# Fitting a minibinder to a dTTP/UTP pyrophosphatase

The target is a dTTP/UTP pyrophosphatase from Lentisphaerota, or possibly one domain of it. Its binding site combines a beta strand with a neighboring helix near the C-terminus.

Target sequence: MEIILASGSPRRRELLESFRIPFRVFVPEVTELEQGVDFRTVAVSNAELKADAAAEVFPDALVIGADTVIELEHSILGKPSGRENAEQMLLRMSGRSHNVVTGVCMACRNRQIRICFADVSKVFFKEIGLETIRHYMSLVNVMDKAGAYAVQEHGELIIDRVEGSVNNVIGLPVERIAETLRLNGLL

Starting binder, 67 residues: MRKLAAFKVEGDYLVIYLLVSYFDLSPEEKERIYEEVQRLNRERRAKGGGIYQRIERFEPENLPESQ

The two are predicted to dock like this:
């Protein structure tokens, strides 16, 4: 059964490649939710939208949709609107923890398969000030990253620890995907 | 032998509650969960159903009574 990654994310592609799972990429055109009462529901709903769009094009393939949401203080953090906004996001996370949620939906239309879950990691930031933040921002393109950071890019400057999957924080909990497929006899 | 997972049917979906952190499961414990999921999938397919699942982390207020 062919696997389709329904995401244009280079990070998700690289993660899935690292698990030696053969796949193709299809980037669906969908309107994502940016708000909702529950951040897990937002992440899973967006993953479902992407998987459903890909499953219509590739009904015999197992399609994988994913969406990653950062939750801080009961609100969802998107990509920064500008450099000052990026600094403020990083300051808000300083010395605190926040949740990173990736919703996953795996579907095959013609085999009646639909498996959904949310994977949650908690990220603990070091106490950081503007000097450290500006240094970090000189090394990392924060403008294309939700929450203005990426754990895999100089994360040691700003992150104390991660509880849960680091791959989830990067953008795709490939460990749980592989095990979920094995649990269902799909590997 | 500790409880590893709980299973609940909600409409067309099988909801799987993992009661122990996945990373704390031994290989033998993972195989036991695998066998039970495969059994439940065969039962649902025999009734004309598909594989429709939600996989949840442990949440005490959501734990099925049959667990």
């Amino acid at each position: 059964m062919e696997i389709i990654l329904a995401s244009g994310s280079p990070r998700r592609r690289e993660l899935l490649e690292s698990f030696r799972i053969p796949f193709r990429v299809f980037v669906p055109e969908v309107t994502e939710l940016e708000q909702g009462v529950d951040f897990r529901t937002v992440a899973v709903s967006n993953a479902e939208l992407k998987a459903d769009a890909a499953a219509e094009v590739f009904p015999d393939a197992l399609v994988i949709g994913a969406d990653t949401v950062i939750e801080l203080e009961h609100s969802i953090l998107g990509k920064p609107s500008g450099r000052e906004n990026a600094e403020q996001m990083l300051l808000r996370m300083s010395g605190r923890s926040h949740n990173v949620v990736t919703g996953v939906c795996m579907a095959c239309r013609n085999r009646q398969i639909r498996i959904c879950f949310a994977d949650v990691s908690k990220v603990f930031f070091k106490e950081i000030g503007l000097e450290t933040i500006r240094h970090y921002m000189s090394l990392v393109n924060v403008m294309d990253k939700a929450g203005a950071y990426a754990v895999q890019e100089h994360g040691e400057l700003i992150i104390d620890r991660v509880e849960g999957s680091v791959n989830n924080v990067i953008g795709l909990p490939v460990e749980r995907i592989a095990e979920t497929l094995r649990l269902n006899g799909l590997l | 032998m500790r409880k590893l997972a709980a299973f609940k049917v909600e409409g067309d979906y099988l909801v799987i509650y993992l009661l122990v952190s996945y990373f704390d499961l031994s290989p033998e414990e993972k195989e036991r969960i695998y066998e039970e999921v495969q059994r439940l999938n065969r039962e649902r397919r025999a009734k004309g159903g598909g594989i429709y699942q939600r996989i949840e982390r442990f949440e005490p207020e959501n734990l099925p009574e049959s667990q």

The binder's strand 3 pairs with the target strand from Gln112 to Cys116, while its helix 1 lies against the target's Arg182, Leu183 and Asn184. Every structure and effect here is computed, from comparisons of modelled interfaces, and nothing is measured. Mutations always refer to the binder, and each variant is compared with the working design, the best one so far.

## Helix 1 and strand 3

What does N41I do on helix 1?

Prediction: affinity decreases. The binder's Asn41 hydrogen-bonds to the target's Asn184, which an isoleucine side chain cannot do. The variant has no reliable modelled placement, so its contacts are unknown.

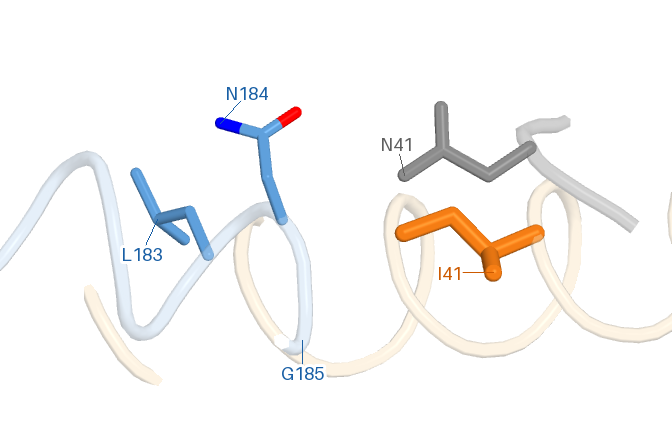
N41I near the target's Leu183, Asn184 and Gly185, with the old side chain gray, the new one orange and target residues blue. Throughout, dashed lines are the polar contacts of just the one model drawn; the text follows the consensus of the predictions, so the two can differ.

How does G50A fare in the loop before strand 3?

Prediction: a loss, with an uncertain binding position. Gly50 only grazes the target's Gln112, so contacts explain little. Glycine can adopt backbone angles that other residues resist, and the loop may need them.

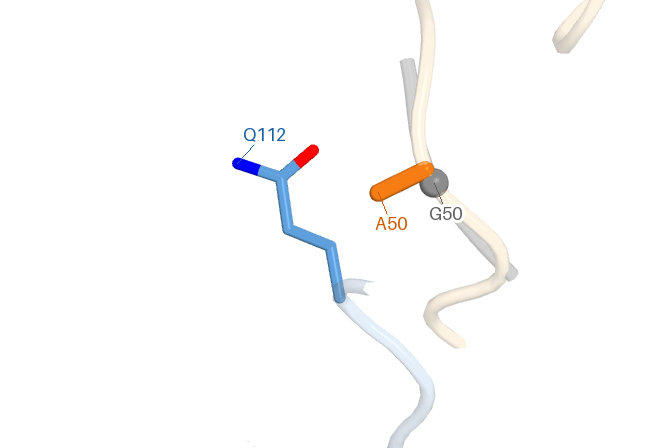
G50A beside the target's Gln112.

What happens when strand 3 takes both I51K and I55K?

Prediction: the effect is negative. Both isoleucines pair their backbones with the target strand and rest against its Ile115; Ile51 also touches the target's Ile113, and Ile55 its Thr180. Lysines would bring charge to this largely nonpolar patch, perhaps explaining why no dependable complex emerges.

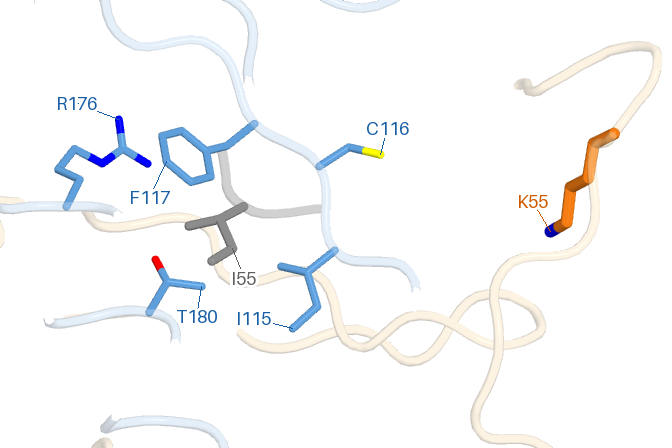
I55K, overlaid on the earlier pose, near the target's Ile115 and Thr180.

What about Y34D with Y52H?

Prediction: affinity decreases, and the docking becomes doubtful. Tyr34 on helix 1 lies against the target's Arg182 and Leu183, and Tyr52 on strand 3 against its Gln112 and Arg114. Both replacements offer less packing surface, but their effects cannot be separated.

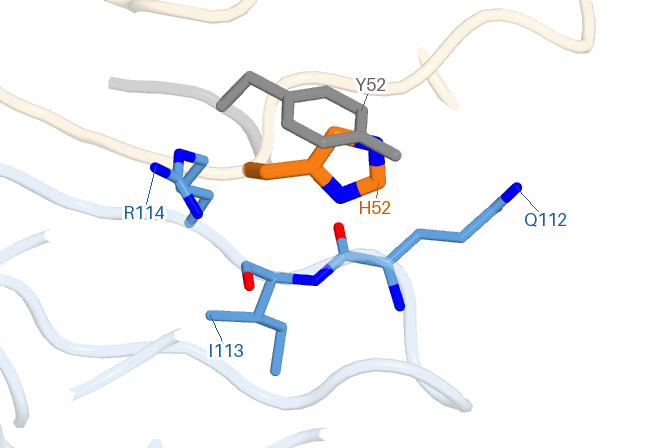
Y52H, overlaid on the earlier pose, near the target's Gln112 and Arg114.

How do I51E and R54K affect strand 3?

Prediction: a loss, without a trustworthy pose. Arg54 barely reaches the target's Cys116, and lysine preserves its charge. Glutamate beside the target's Ile113 and Ile115 looks more disruptive, though the pair cannot establish that.

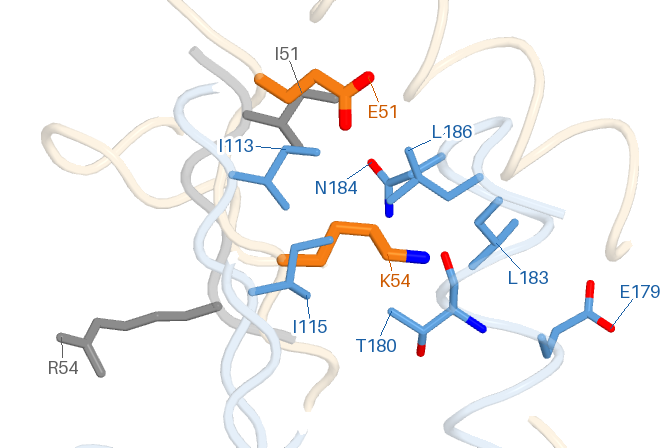
I51E and R54K, overlaid on the earlier pose, with the target's Ile113 and Ile115.

## Around the target's Leu183 and Ile115

What does Y34R do on helix 1?

Prediction: affinity increases, and Y34R enters the working design. Arginine leans on the target's Arg182 and Leu183 just as tyrosine does, so the contacts do not explain the predicted gain. Its long chain may preserve the packing while its charge suits the nearby target residue Glu179.

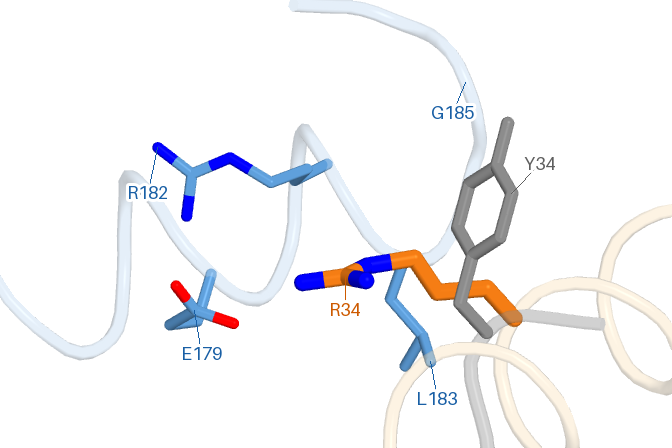
Y34R with the target's Glu179, Arg182 and Leu183.

What comes of combining V37T and Q53S?

Prediction: the effect is negative, and the binder's placement is unclear. Val37 on helix 1 touches the target's Leu183. Gln53 on strand 3 pairs with the target backbone, rests on its Ile115 and hydrogen-bonds to its Asn184. Threonine adds polarity to a hydrophobic contact and serine shortens the reach, so either could contribute.

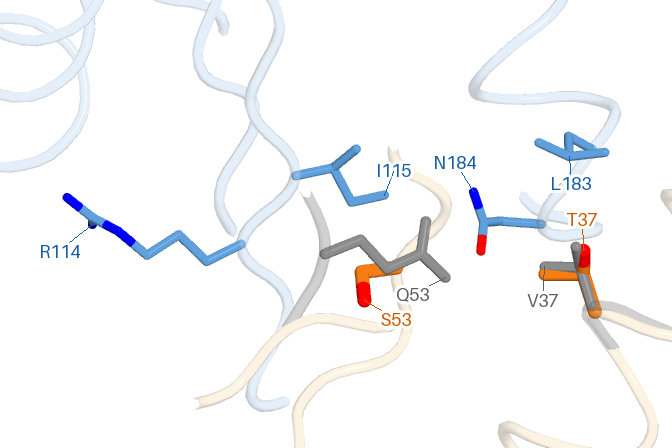
V37T and Q53S, overlaid on the earlier pose, near the target's Ile115, Leu183 and Asn184.

And Q53V alone?

Prediction: a large loss, with no convincing complex. Valine suits strands but cannot reproduce glutamine's hydrogen bond to the target's Asn184. Together with the serine variant, this suggests that the position needs both length and a polar tip.

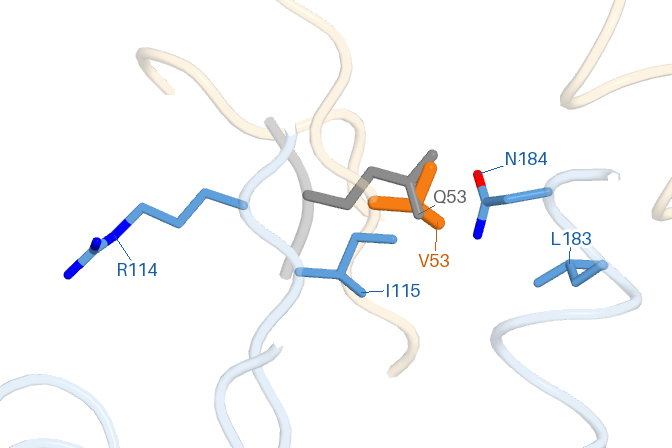
Q53V, overlaid on the earlier pose, near the target's Ile115 and Asn184.

What does I51K do by itself?

Prediction: affinity decreases sharply, and the pose is unresolved. Lysine could in principle keep the backbone pairing, so the likely problem is replacing isoleucine's snug contact with the target's Ile113 and Ile115 by a flexible, charged chain.

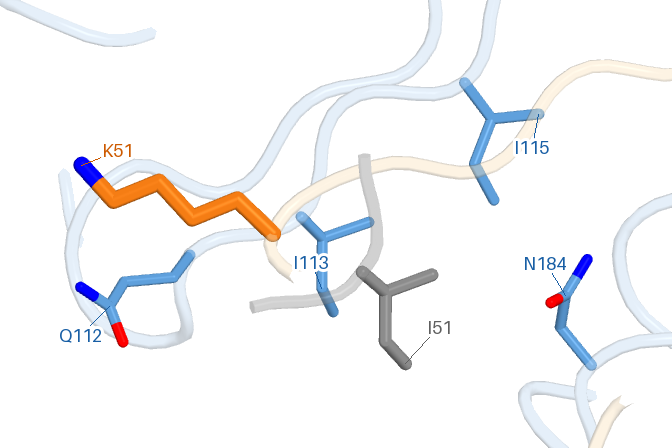
I51K, overlaid on the earlier pose, near the target's Ile113 and Ile115.

## Near the target's Gln112 and Asn184

How does the loop respond to G50N?

Prediction: the effect is strongly negative, leaving the placement in doubt. Glycine has little contact with the target's Gln112 to lose. Since alanine also brings a predicted loss, the loop may need flexibility or have no room for a side chain.

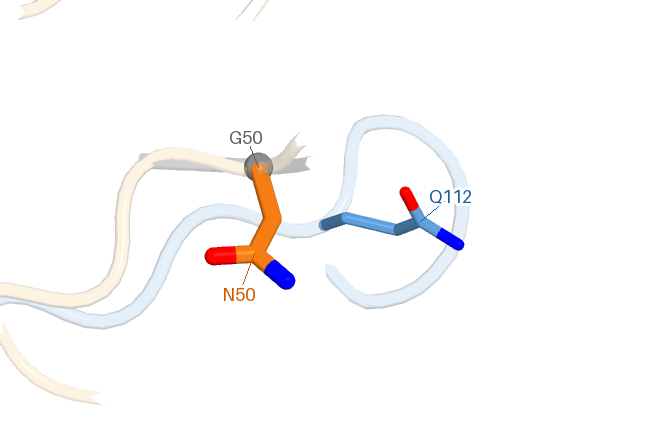
G50N beside the target's Gln112.

What does N41Q change on helix 1?

Prediction: affinity decreases, with no reliable pose. Glutamine keeps asparagine's amide but carries it one carbon farther out. The hydrogen bond to the target's Asn184 may therefore depend on reach as well as chemistry.

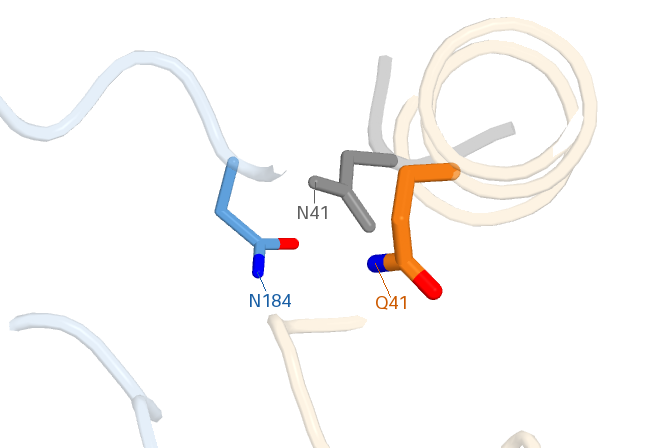
N41Q beside the target's Asn184.

What happens when G50N is paired with Y52N?

Prediction: a large loss, and an uncertain complex. Y52N removes the ring that lies against the target's Gln112 and Arg114. However, G50N alone gives a large predicted loss, so this says little about position 52.

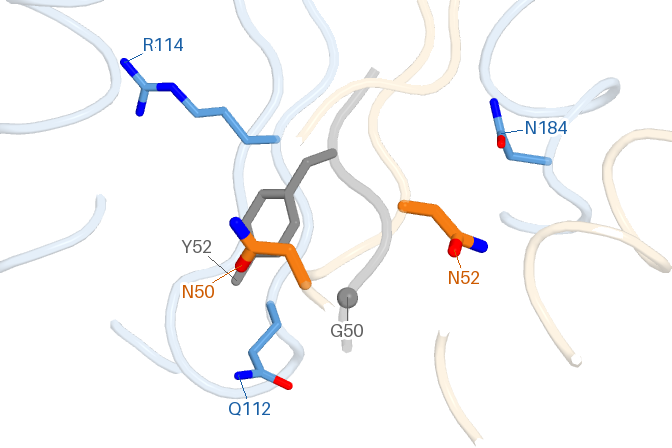
G50N and Y52N, overlaid on the earlier pose, near the target's Gln112 and Arg114.

How does N41I fare now that the binder carries Arg34?

Prediction: affinity decreases sharply, again without a dependable placement. Isoleucine offers no side-chain hydrogen bond to the target's Asn184, and its branching is less comfortable in a helix than an unbranched chain's. Arg34 does not appear to compensate.

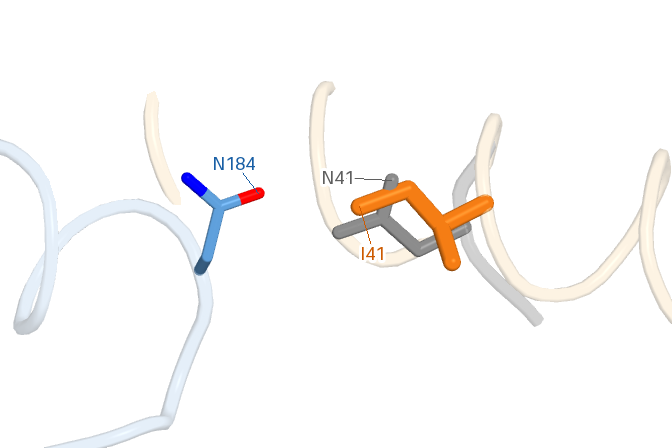
N41I, overlaid on the earlier pose, beside the target's Asn184.

## The strand pairing and its flanks

What do Y13E and I51L do together?

Prediction: the effect is negative. Tyr13 on strand 2 hydrogen-bonds to the target's Arg114, whereas glutamate makes no lasting contact despite its complementary charge. Leu51 keeps the backbone pairing and the packing on the target's Ile113 and Ile115. The missing hydrogen bond is a plausible cause, but neither mutation is tested alone.

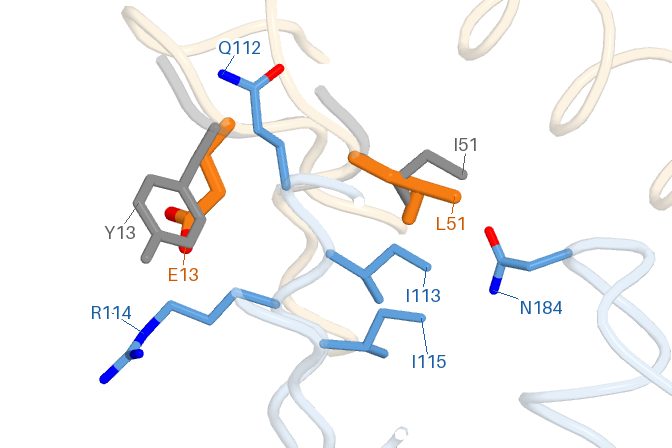
Y13E and I51L near the target's Ile113, Arg114 and Ile115.

What about G49Q in the loop with R57Q on strand 3?

Prediction: a gain, and both mutations join the working design. Gln49 only brushes the target's Gln112, as glycine does. Arg57 sits close to the target's positively charged Arg176, while Gln57 has no persistent contact. Relief of repulsion may help, although the credit belongs to the pair.

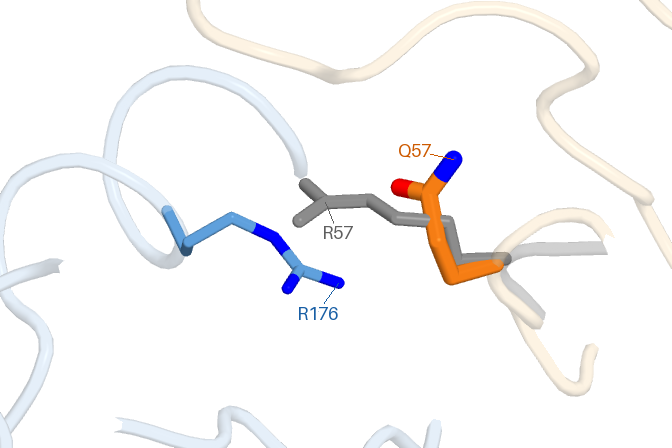
R57Q near the target's Arg176.

What does R34K do on helix 1?

Prediction: affinity decreases. Both residues are positive and both touch the target's Leu183, so the contacts leave this unexplained. Arginine's longer reach and flat guanidinium group may matter beyond charge alone.

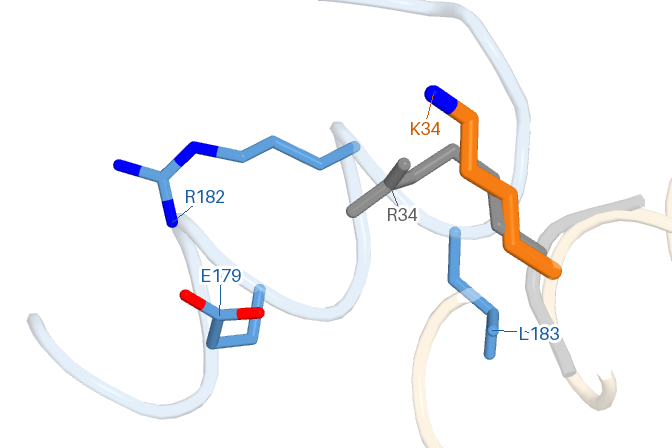
R34K with the target's Glu179, Arg182 and Leu183.

How does Y52T affect strand 3?

Prediction: affinity is essentially unchanged, and the working design keeps tyrosine. Its ring rests on the target's Arg114, which threonine hardly reaches. That packing seems dispensable, or threonine's preference for strands may offset its removal.

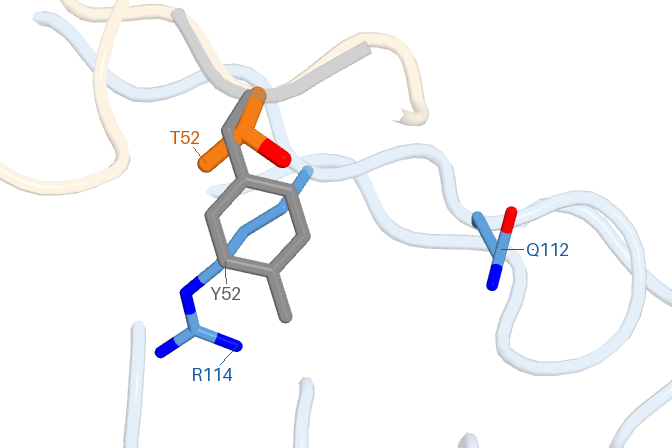
Y52T near the target's Gln112 and Arg114.

What follows from I33V on helix 1?

Prediction: a large gain, and I33V is kept. Valine is one carbon smaller and still touches the target's Leu183. Elsewhere, the binder's Tyr22 gains a hydrogen bond to the target's Glu179, and its Phe23 settles against the target's Arg176. The smaller side chain may let the binder seat differently, outweighing a new close approach between the binder's Arg34 and the like-charged Arg182 of the target.

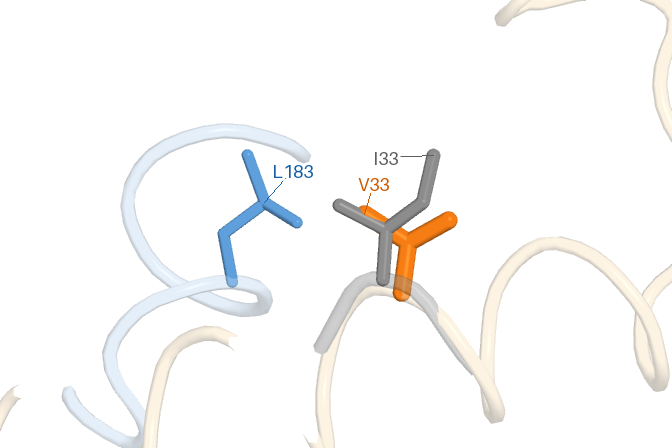
I33V beside the target's Leu183.

## The whole interface

The best design carries I33V, Y34R, G49Q and R57Q. Its predicted affinity is far above that of the starting binder, and its interface is modelled with confidence.

Final sequence: MRKLAAFKVEGDYLVIYLLVSYFDLSPEEKERVREEVQRLNRERRAKGQGIYQRIEQFEPENLPESQ

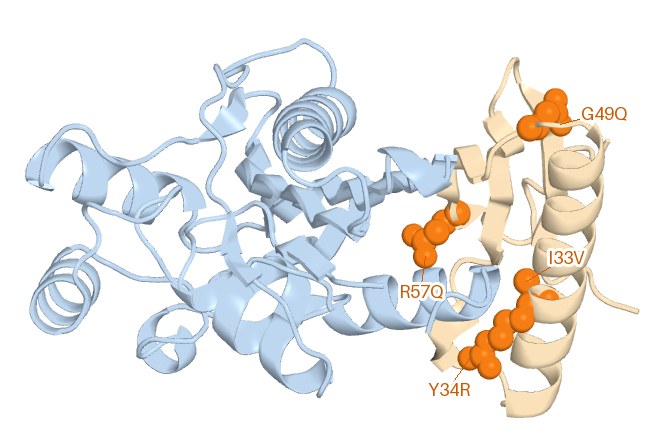
The final complex, with the target pale blue, the binder pale orange and the mutated side chains as orange spheres.

Along the target strand, the predictions favor backbone pairing through binder positions 51, 53 and 55, with hydrophobic side chains at 51 and 55 covering the target's Ile113 and Ile115. The target's Asn184 is best served by the binder's Asn41 and Gln53, whose amides appear to need their particular reach. The binder's Tyr13 seems worth keeping for its bond to the target's Arg114, while position 52 tolerates threonine.

Along the target helix, the predictions favor compact valines at binder positions 33 and 37 against Leu183. Arginine is preferred at 34, where it forms a salt bridge with the target's Glu179 in the final model. The binder's Tyr22 and Phe23 extend this surface, and its Gln38 hydrogen-bonds to the helix backbone.

They also favor keeping the binder's Gly50 and, more tentatively, a neutral residue at 57 near the target's Arg176. The changes they discourage most clearly are charge at 51, a side chain at 50, and hydrophobic replacements for the amides at 41 and 53.